The target was the TolA protein of Lysobacter capsici.

Target sequence: MTAHLAPTLDFDQARSAGPDPALFAAYEQALQRQIRAHWSAPTLPREAFCRLYIRQLPGGQVIATEVRPPCAFDAAAKRSLESAVLKAQPLAYEGFEALFSRSIVLTIRAGER

Starting binder sequence: GDHEFELELDLTDEEKERFERDFRRYAREKGAEVEFEAERNRDGRRFQQRIRMRFPAGALAAQ

A model of the two together, with the target as the first chain:
């Protein structure tokens, strides 16, 4: 199949048109999915939540991550979450270049299963 | 449950204005809350725009 000839690849132009709100929401969801796939969430109160800070390079390589206040997680859960971010590398990047940020803050809630 | 997401983007003046307008409209349509904070970069030519959006659980279900 000569699929390199497939579609004018308007995909590049549409995706590179600049940041838009729908892409912003999709980026958050992609990151949440990646991190949760690697997070062995301990038993925590359902309402517990935590702030997760991530620094990254273009392409999704994580330079640093840390849990920051406010955070209702115990020490083991904090370490588990930080480990999950590292295991999730490379973080979502292709298709999200217009929203690339060196610094990301995510709210992680324990009750989301 | 609410999902909060914050990015820090490097934007020109024109990008910043369009970005804020588009995101405020989107937030209104989805019942989300949005906040912007911008600082001009040390060079004075671009902005580091911080964007925080929070989608209440009901708003996400309505999307």
């Amino acid at each position: 199949m000569t699929a390199h000839l497939a579609p004018t690849l308007d995909f590049d132009q549409a995706r590179s048109a600049g940041p838009d709100p729908a892409l912003f929401a999709a980026y958050e969801q992609a990151l949440q999915r990646q991190i949760r796939a690697h997070w062995s969430a301990p038993t925590l109160p359902r309402e517990a939540f935590c702030r997760l800070y991530i620094r990254q390079l273009p392409g999704g390589q994580v330079i640093a991550t840390e849990v920051r206040p406010p955070c209702a997680f115990d020490a083991a859960a904090k370490r588990s979450l930080e480990s999950a971010v590292l295991k999730a590398q490379p973080l979502a990047y292709e298709g999200f270049e217009a929203l690339f940020s060196r610094s990301i803050v995510l709210t992680i809630r324990a009750g989301e299963r | 449950g609410d999902h909060e997401f914050e990015l820090e983007l490097d934007l020109t003046d024109e990008e910043k204005e369009r970005f804020e307008r588009d995101f405020r409209r989107y937030a209104r349509e989805k019942g989300a809350e949005v906040e912007f904070e911008a600082e001009r970069n040390r060079d004075g030519r671009r902005f580091q725009q911080r964007i925080r959006m929070r989608f209440p659980a009901g708003a996400l279900a309505a999307q």

All structures and effects on binding were predicted by computation, and none was measured experimentally.

## Variant 1: Glu6Lys

Glu6, in the binder's first strand, formed a backbone hydrogen bond with target Val105 and packed against it. Relative to the starting design, the initial incumbent, Glu6Lys was predicted to impair binding. Lysine retained both interactions, and binder Glu4 gained contact with target Arg51. The contacts did not explain the loss, although removing a negative charge may have contributed.

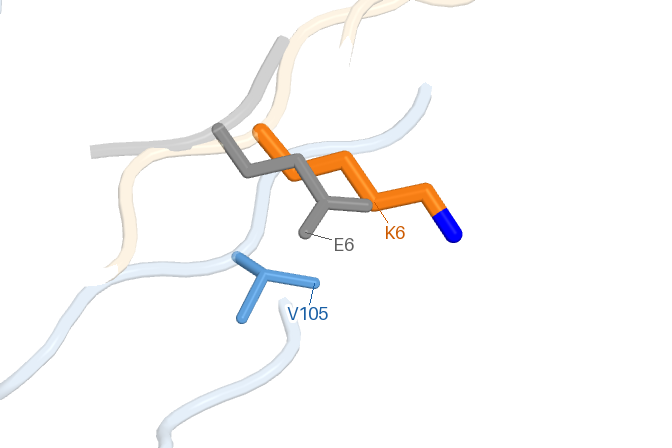
Glu6Lys beside target Val105, with the old side chain in gray, the new one in orange and the target in blue. Dashes in these pictures mark polar contacts in a single prediction; the text goes by what most predictions agree on, which may be fewer bonds.

## Variant 2: Ile51Val

Ile51, in the binder's third strand, rested against Phe24 on a target helix. The Ile51Val substitution was predicted to improve binding and was carried forward in the new incumbent. Valine still reached Phe24, and the backbone of binder Leu60 gained a hydrogen bond to target Gln29. One methyl group smaller but still suited to a strand, valine may have let the binder settle more comfortably against the helix.

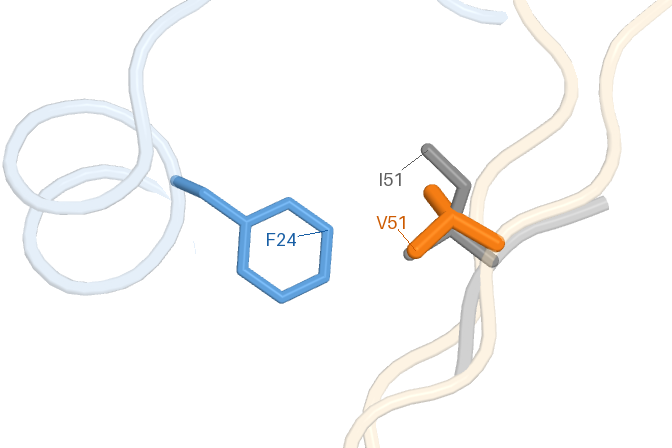
Ile51Val and target Phe24.

## Variant 3: Phe5Pro

Phe5, in the first strand, lay among target Phe24, Tyr27, Glu28, Leu31, Ile104 and Leu106. Replacing it with proline was predicted to impair binding severely. The binder shifted, leaving Pro5 against only target Ala25 and Glu28, and binder Glu4 lost its salt bridge to target Arg51 and its backbone pairing with Thr107. Proline probably both vacated a hydrophobic site and distorted the strand, since it has a constrained backbone and no amide hydrogen.

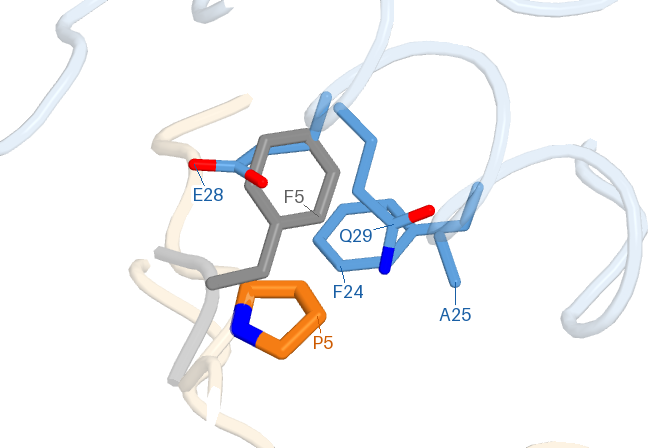
Phe5Pro near target Phe24, Ala25, Glu28 and Gln29, with the old binder laid onto the new pose.

## Variant 4: Phe19Trp

In the binder's first helix, Phe19 contacted Pro19 of a target loop. With Phe19Trp, binding was predicted to weaken. Tryptophan kept that contact and also reached target Leu99, so touching more of the target brought no advantage. The larger ring may have fitted poorly between the binder's helix and the target loops.

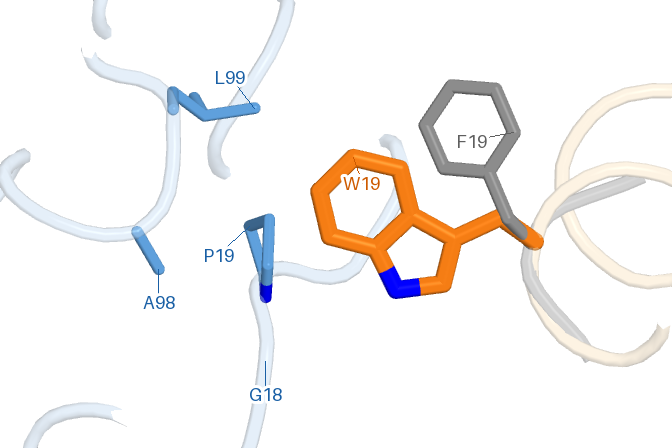
Phe19Trp with target Gly18, Pro19, Ala98 and Leu99.

## Variant 5: Asp2Glu

Asp2, at the start of the first strand, hydrogen-bonded through its backbone to target Arg109. Asp2Glu left predicted binding essentially unchanged and was not adopted. Glutamate preserved the bond and the charge, and a backbone interaction would be expected to depend little on side-chain length.

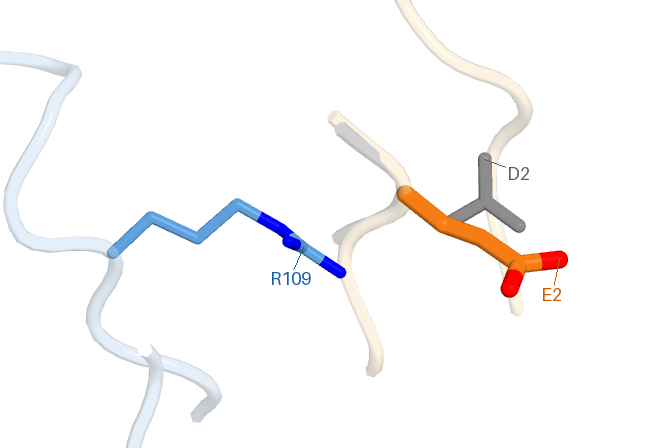
Asp2Glu next to target Arg109.

## Variant 6: Glu8Asp

Further along the same strand, the backbone of Glu8 was hydrogen-bonded to target Ser101. Shortening the side chain to aspartate was predicted to impair binding greatly. Asp8 made no stable contact with the target, and the binder moved, separating its Phe5 from target Ile104 and its Val51 from target Phe24. Aspartate is a poor strand former whose carboxylate can compete for nearby backbone amides, so it may have disturbed the conformation needed for pairing.

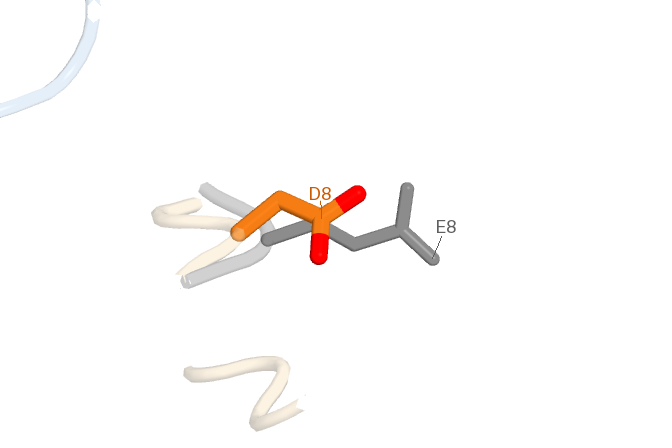
Glu8Asp, with the old binder laid onto the new pose and no target residue close enough to be drawn.

## Variant 7: Leu7Arg

Leu7, in the first strand, nestled among target Phe24, Tyr27, Leu99, Ser101 and Ile104. A large impairment of binding was predicted for Leu7Arg. The variant could not be placed reliably on the target, so no new contacts could be assigned. A long, charged side chain was probably incompatible with this mostly hydrophobic pocket.

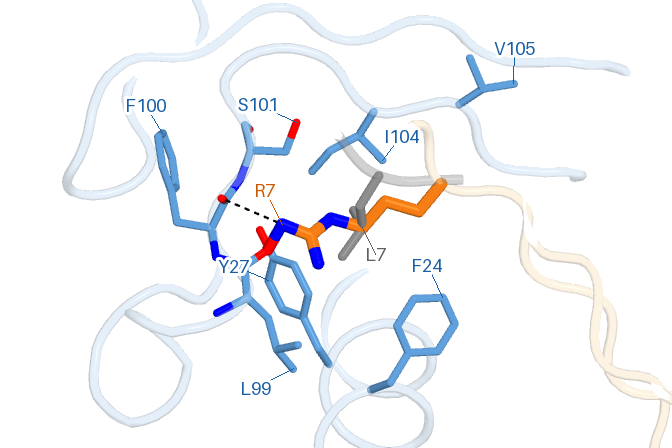
Leu7Arg among target Phe24, Tyr27, Leu99, Ser101 and Ile104.

## Variant 8: Glu8Ala

Glu8Ala removed the carboxylate from the binder residue whose backbone bonded to target Ser101. Predicted binding was about the same, and the incumbent was retained. Alanine maintained the hydrogen bond. The glutamate side chain therefore seemed dispensable, suggesting that the effect of Glu8Asp came from a liability of aspartate itself.

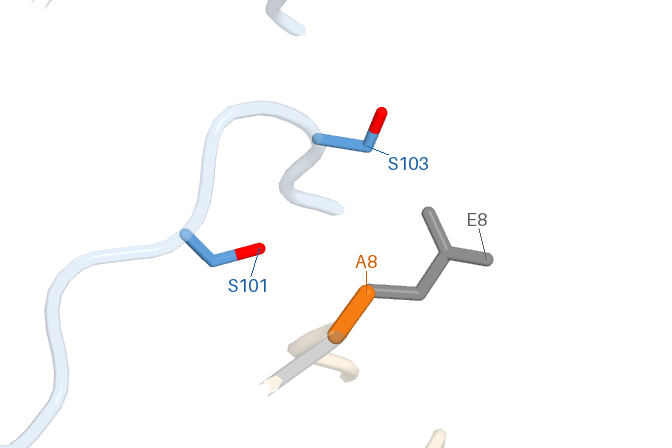
Glu8Ala alongside target Ser101 and Ser103.

## Variant 9: Phe5Trp

Phe5Trp enlarged the binder ring that sat between the target's helix, at Phe24, Tyr27, Glu28 and Leu31, and its strand, at Ile104 and Leu106. The substitution was predicted to impair binding sharply. No dependable binding arrangement emerged. Together with the proline result, this suggested a site that needed filling but had little room beyond a phenyl ring.

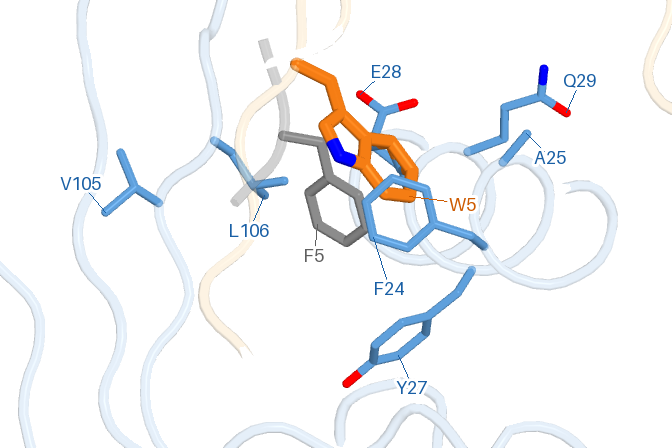
Phe5Trp with target Phe24, Tyr27, Glu28 and Leu106.

## Variant 10: Leu7Val

Valine was substituted for binder Leu7, which occupied the pocket lined by target Phe24, Tyr27, Leu99, Ser101 and Ile104. This was predicted to impair binding. Val7 touched Phe24 and Ser101 but no longer reached Tyr27, Leu99 or Ile104. Although hydrophobic and favorable in strands, valine was apparently too short to fill the pocket.

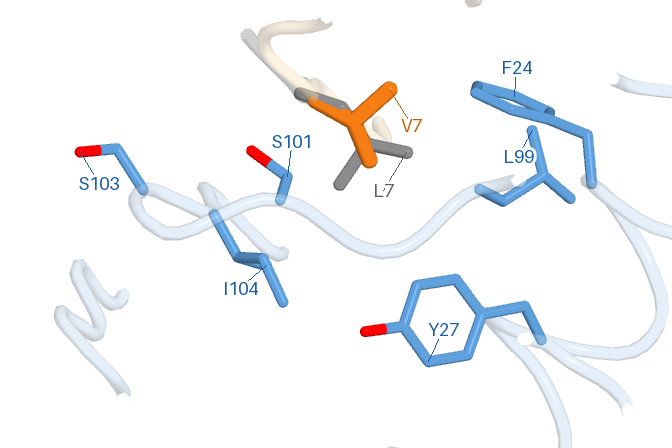
Leu7Val amid target Phe24, Tyr27, Leu99, Ser101 and Ile104.

## Variant 11: Leu7Gln

Leu7Gln put a neutral amide where the binder's leucine had met target Phe24, Tyr27, Leu99, Ser101 and Ile104. Binding was predicted to suffer heavily. As with arginine, the binder's position on the target became uncertain. Polarity alone thus appeared costly here, probably because a buried amide would give up water without finding adequate hydrogen-bond partners.

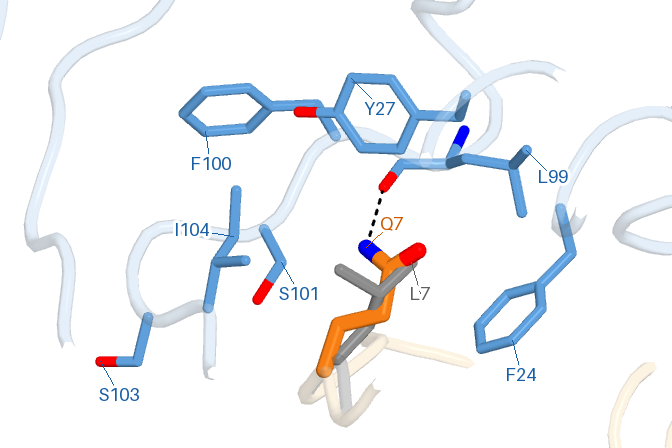
Leu7Gln surrounded by target Phe24, Tyr27, Leu99, Ser101 and Ile104.

## Variant 12: Leu7Met

Leu7Met exchanged the branched side chain contacting target Phe24, Tyr27, Leu99, Ser101 and Ile104 for an unbranched one of similar volume. The prediction was for weaker binding. Methionine kept these contacts except that with Ile104, while binder Tyr26 gained contact with target Ala22. The pocket seemed to select for shape as well as hydrophobicity, favoring leucine's forked end over a flexible chain.

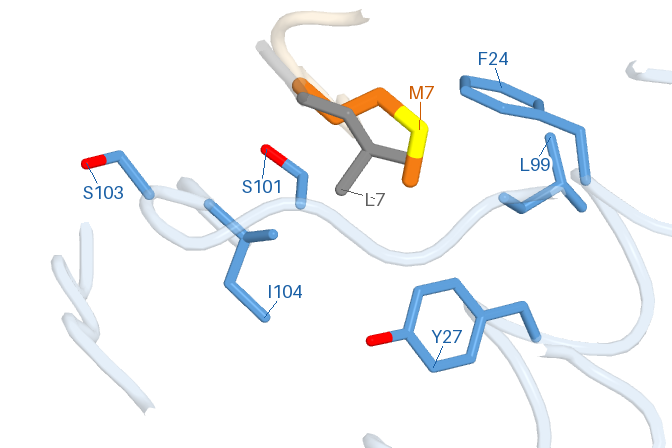
Leu7Met with target Phe24, Tyr27, Leu99, Ser101 and Ile104.

## Variant 13: Leu7Trp

Tryptophan replaced binder Leu7 at the site bounded by target Phe24, Tyr27, Leu99, Ser101 and Ile104. The change was predicted to impair binding drastically. The calculation gave no trustworthy placement of the binder. The rigid indole was probably too bulky for a pocket that leucine already filled.

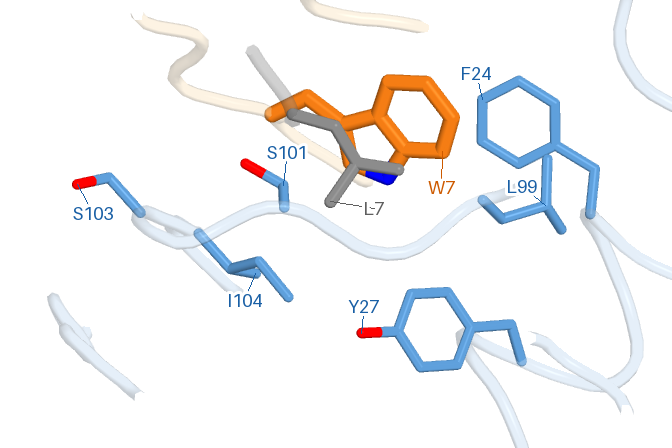
Leu7Trp near target Phe24, Tyr27, Leu99, Ser101 and Ile104.

## Variant 14: Tyr26His

Tyr26, in the binder's first helix, lay against Pro21 at the start of the target helix. For Tyr26His, a major loss of binding was predicted. Histidine still contacted Pro21, but the backbone hydrogen bond from binder Leu60 to target Gln29 disappeared. The smaller, more polar ring may have covered the proline less effectively, although the contacts did not fully account for the size of the effect.

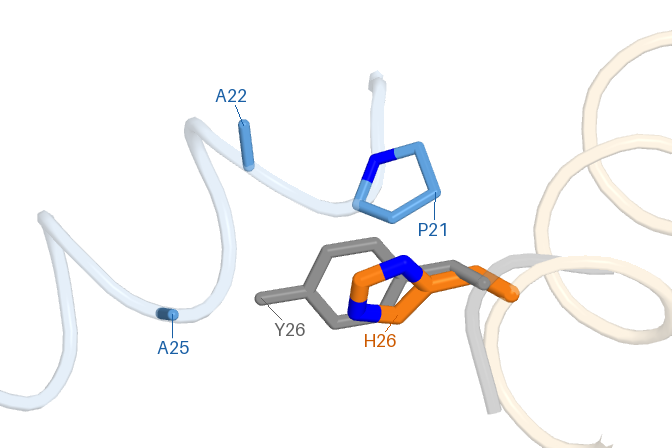
Tyr26His facing target Pro21, Ala22 and Ala25.

## Variant 15: Glu15Asp

Glu15, in the binder's first helix, only grazed target Ala17. Glu15Asp had no appreciable effect on predicted binding, and the incumbent stood. Aspartate made no persistent contact with the target. Losing so marginal an interaction at the rim of the interface apparently cost little.

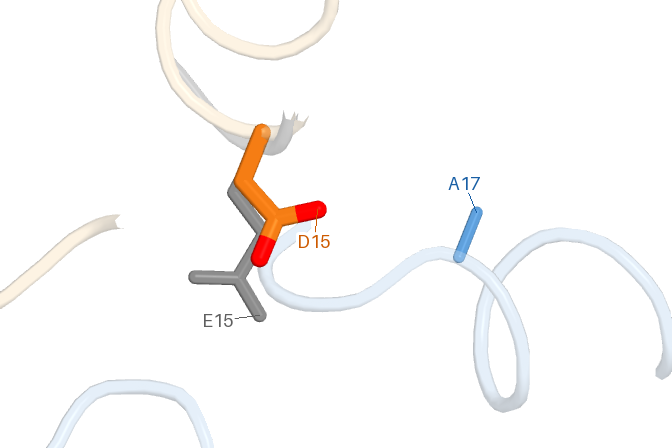
Glu15Asp and target Ala17.

## Variant 16: Leu11Glu

Leu11, at the end of the first strand, made glancing contact with target Pro19. Its replacement by glutamate was predicted to impair binding severely. No well-defined complex was obtained. So light a contact could hardly explain this, and leucine may instead have supported the binder's own hydrophobic core, where a charge would be disruptive.

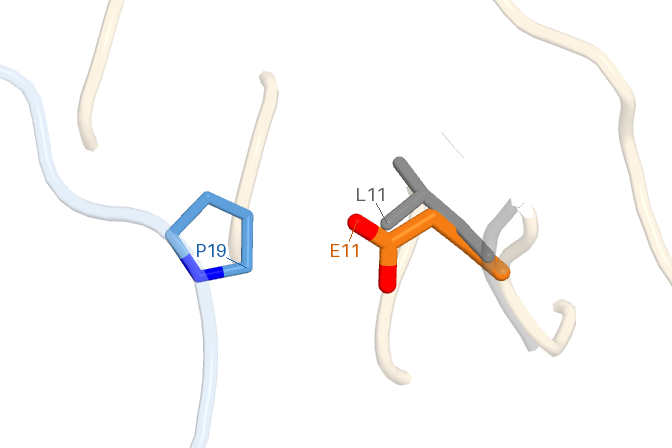
Glu11 in the Leu11Glu variant near target Pro19, with the variant laid onto the earlier design's pose.

## Variant 17: Glu6Leu

Glu6Leu introduced a hydrophobic side chain at the binder position that paired with and packed against target Val105. Predicted binding fell steeply. Leucine preserved both interactions, but binder Phe55 lost contact with target Phe24, and binder Leu60 lost its hydrogen bond to target Gln29. The local contacts offered no explanation. Since both leucine and lysine were unfavorable, the negative charge may have mattered, perhaps through a longer-range attraction to basic residues.

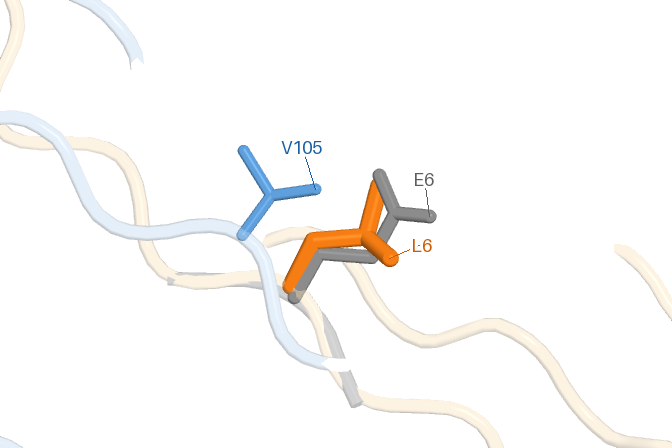
Glu6Leu beside target Val105.

## Variant 18: Phe23Met

Phe23, in the binder's first helix, contacted target Asp20, Pro21 and Phe24. Phe23Met was predicted to improve binding, and this variant, which also carried Val51, became the incumbent. Methionine kept Pro21 and Phe24 but no longer touched Asp20. Elsewhere, the backbones of binder Gly1 and Asp2 gained hydrogen bonds to target Arg109 and Arg51, respectively, while several contacts were lost, including that of binder Phe5 with target Ile104. A flexible hydrophobic chain may have conformed to the helix better than a rigid ring, though the mixed changes left the cause uncertain.

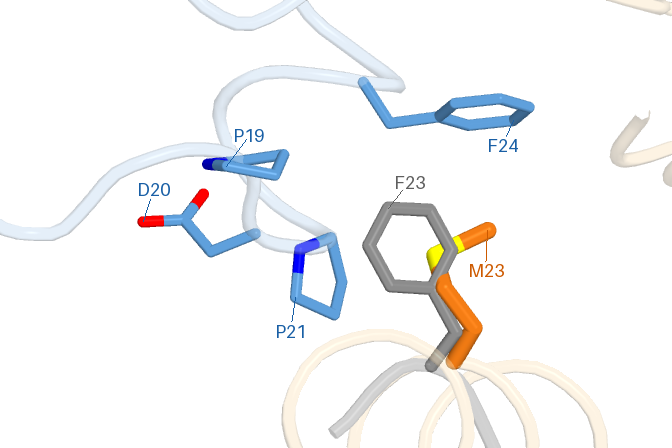
Phe23Met with target Pro19, Asp20, Pro21 and Phe24.

## Variant 19: Tyr26Phe

Tyr26Phe removed the hydroxyl from the binder ring resting on target Pro21. The substitution was predicted to improve binding and was kept. Phenylalanine stayed on Pro21, binder Phe5 regained target Ile104, and binder Phe55 and Leu60 gained contacts with target Glu28 and Ala25, respectively. Hydrogen bonds from binder Gly1, Asp2 and His3 were lost. The order of phenylalanine, then tyrosine, then histidine suggested that this position favored a nonpolar ring.

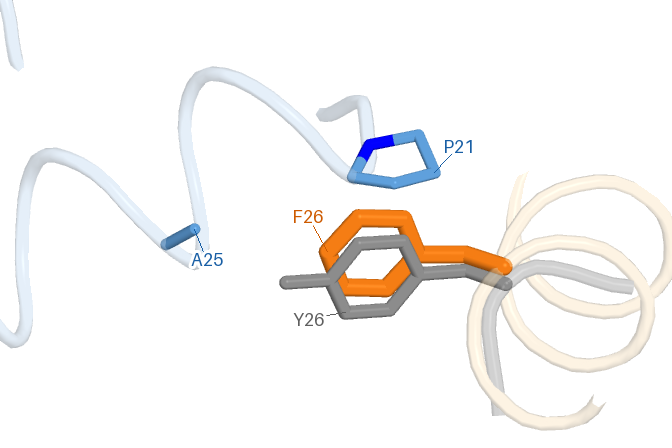
Tyr26Phe facing target Pro21 and Ala25.

## Final design and target preferences

The best design combined Ile51Val, Phe23Met and Tyr26Phe. It was predicted to bind far better than the starting design, and its interface was modelled with confidence.

Final binder sequence: GDHEFELELDLTDEEKERFERDMRRFAREKGAEVEFEAERNRDGRRFQQRVRMRFPAGALAAQ

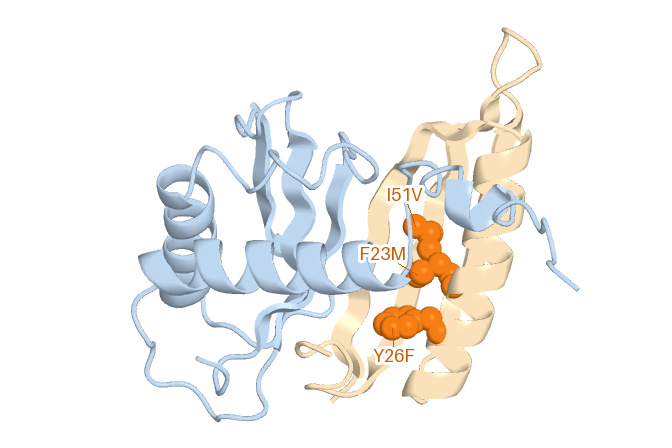
The final complex, with the target in pale blue, the binder in pale orange and the side chains that differ from the start as orange spheres.

The predictions favored a binder strand running along the target's strand, with the backbones of binder Glu4, Glu6 and Glu8 bonded to target Thr107, Val105 and Ser101, and a salt bridge from Glu4 to target Arg51. This strand presented the main hydrophobic anchors, Phe5 and Leu7, to the groove between the target's helix and strand. Neither accepted any tested replacement without a predicted loss. Glutamate was preferred at position 6, whereas position 8 accepted glutamate or alanine.

Around the target's Pro19, Pro21 and Phe24, the predictions favored nonpolar side chains of moderate size on the binder: phenylalanine at 19 and 26, methionine at 23 and valine at 51. Each improvement came from a modest reduction in size that preserved hydrophobic contact, while peripheral positions 2 and 15 tolerated exchanges between acidic residues.

The choices to avoid, according to the predictions, were tryptophan at binder positions 5, 7 and 19, proline at 5, aspartate at 8, lysine or leucine at 6, and valine or methionine at 7. Polar or charged replacements at 7, 11 and 26 were all strongly disfavored, even where the original residue made only light contact with the target.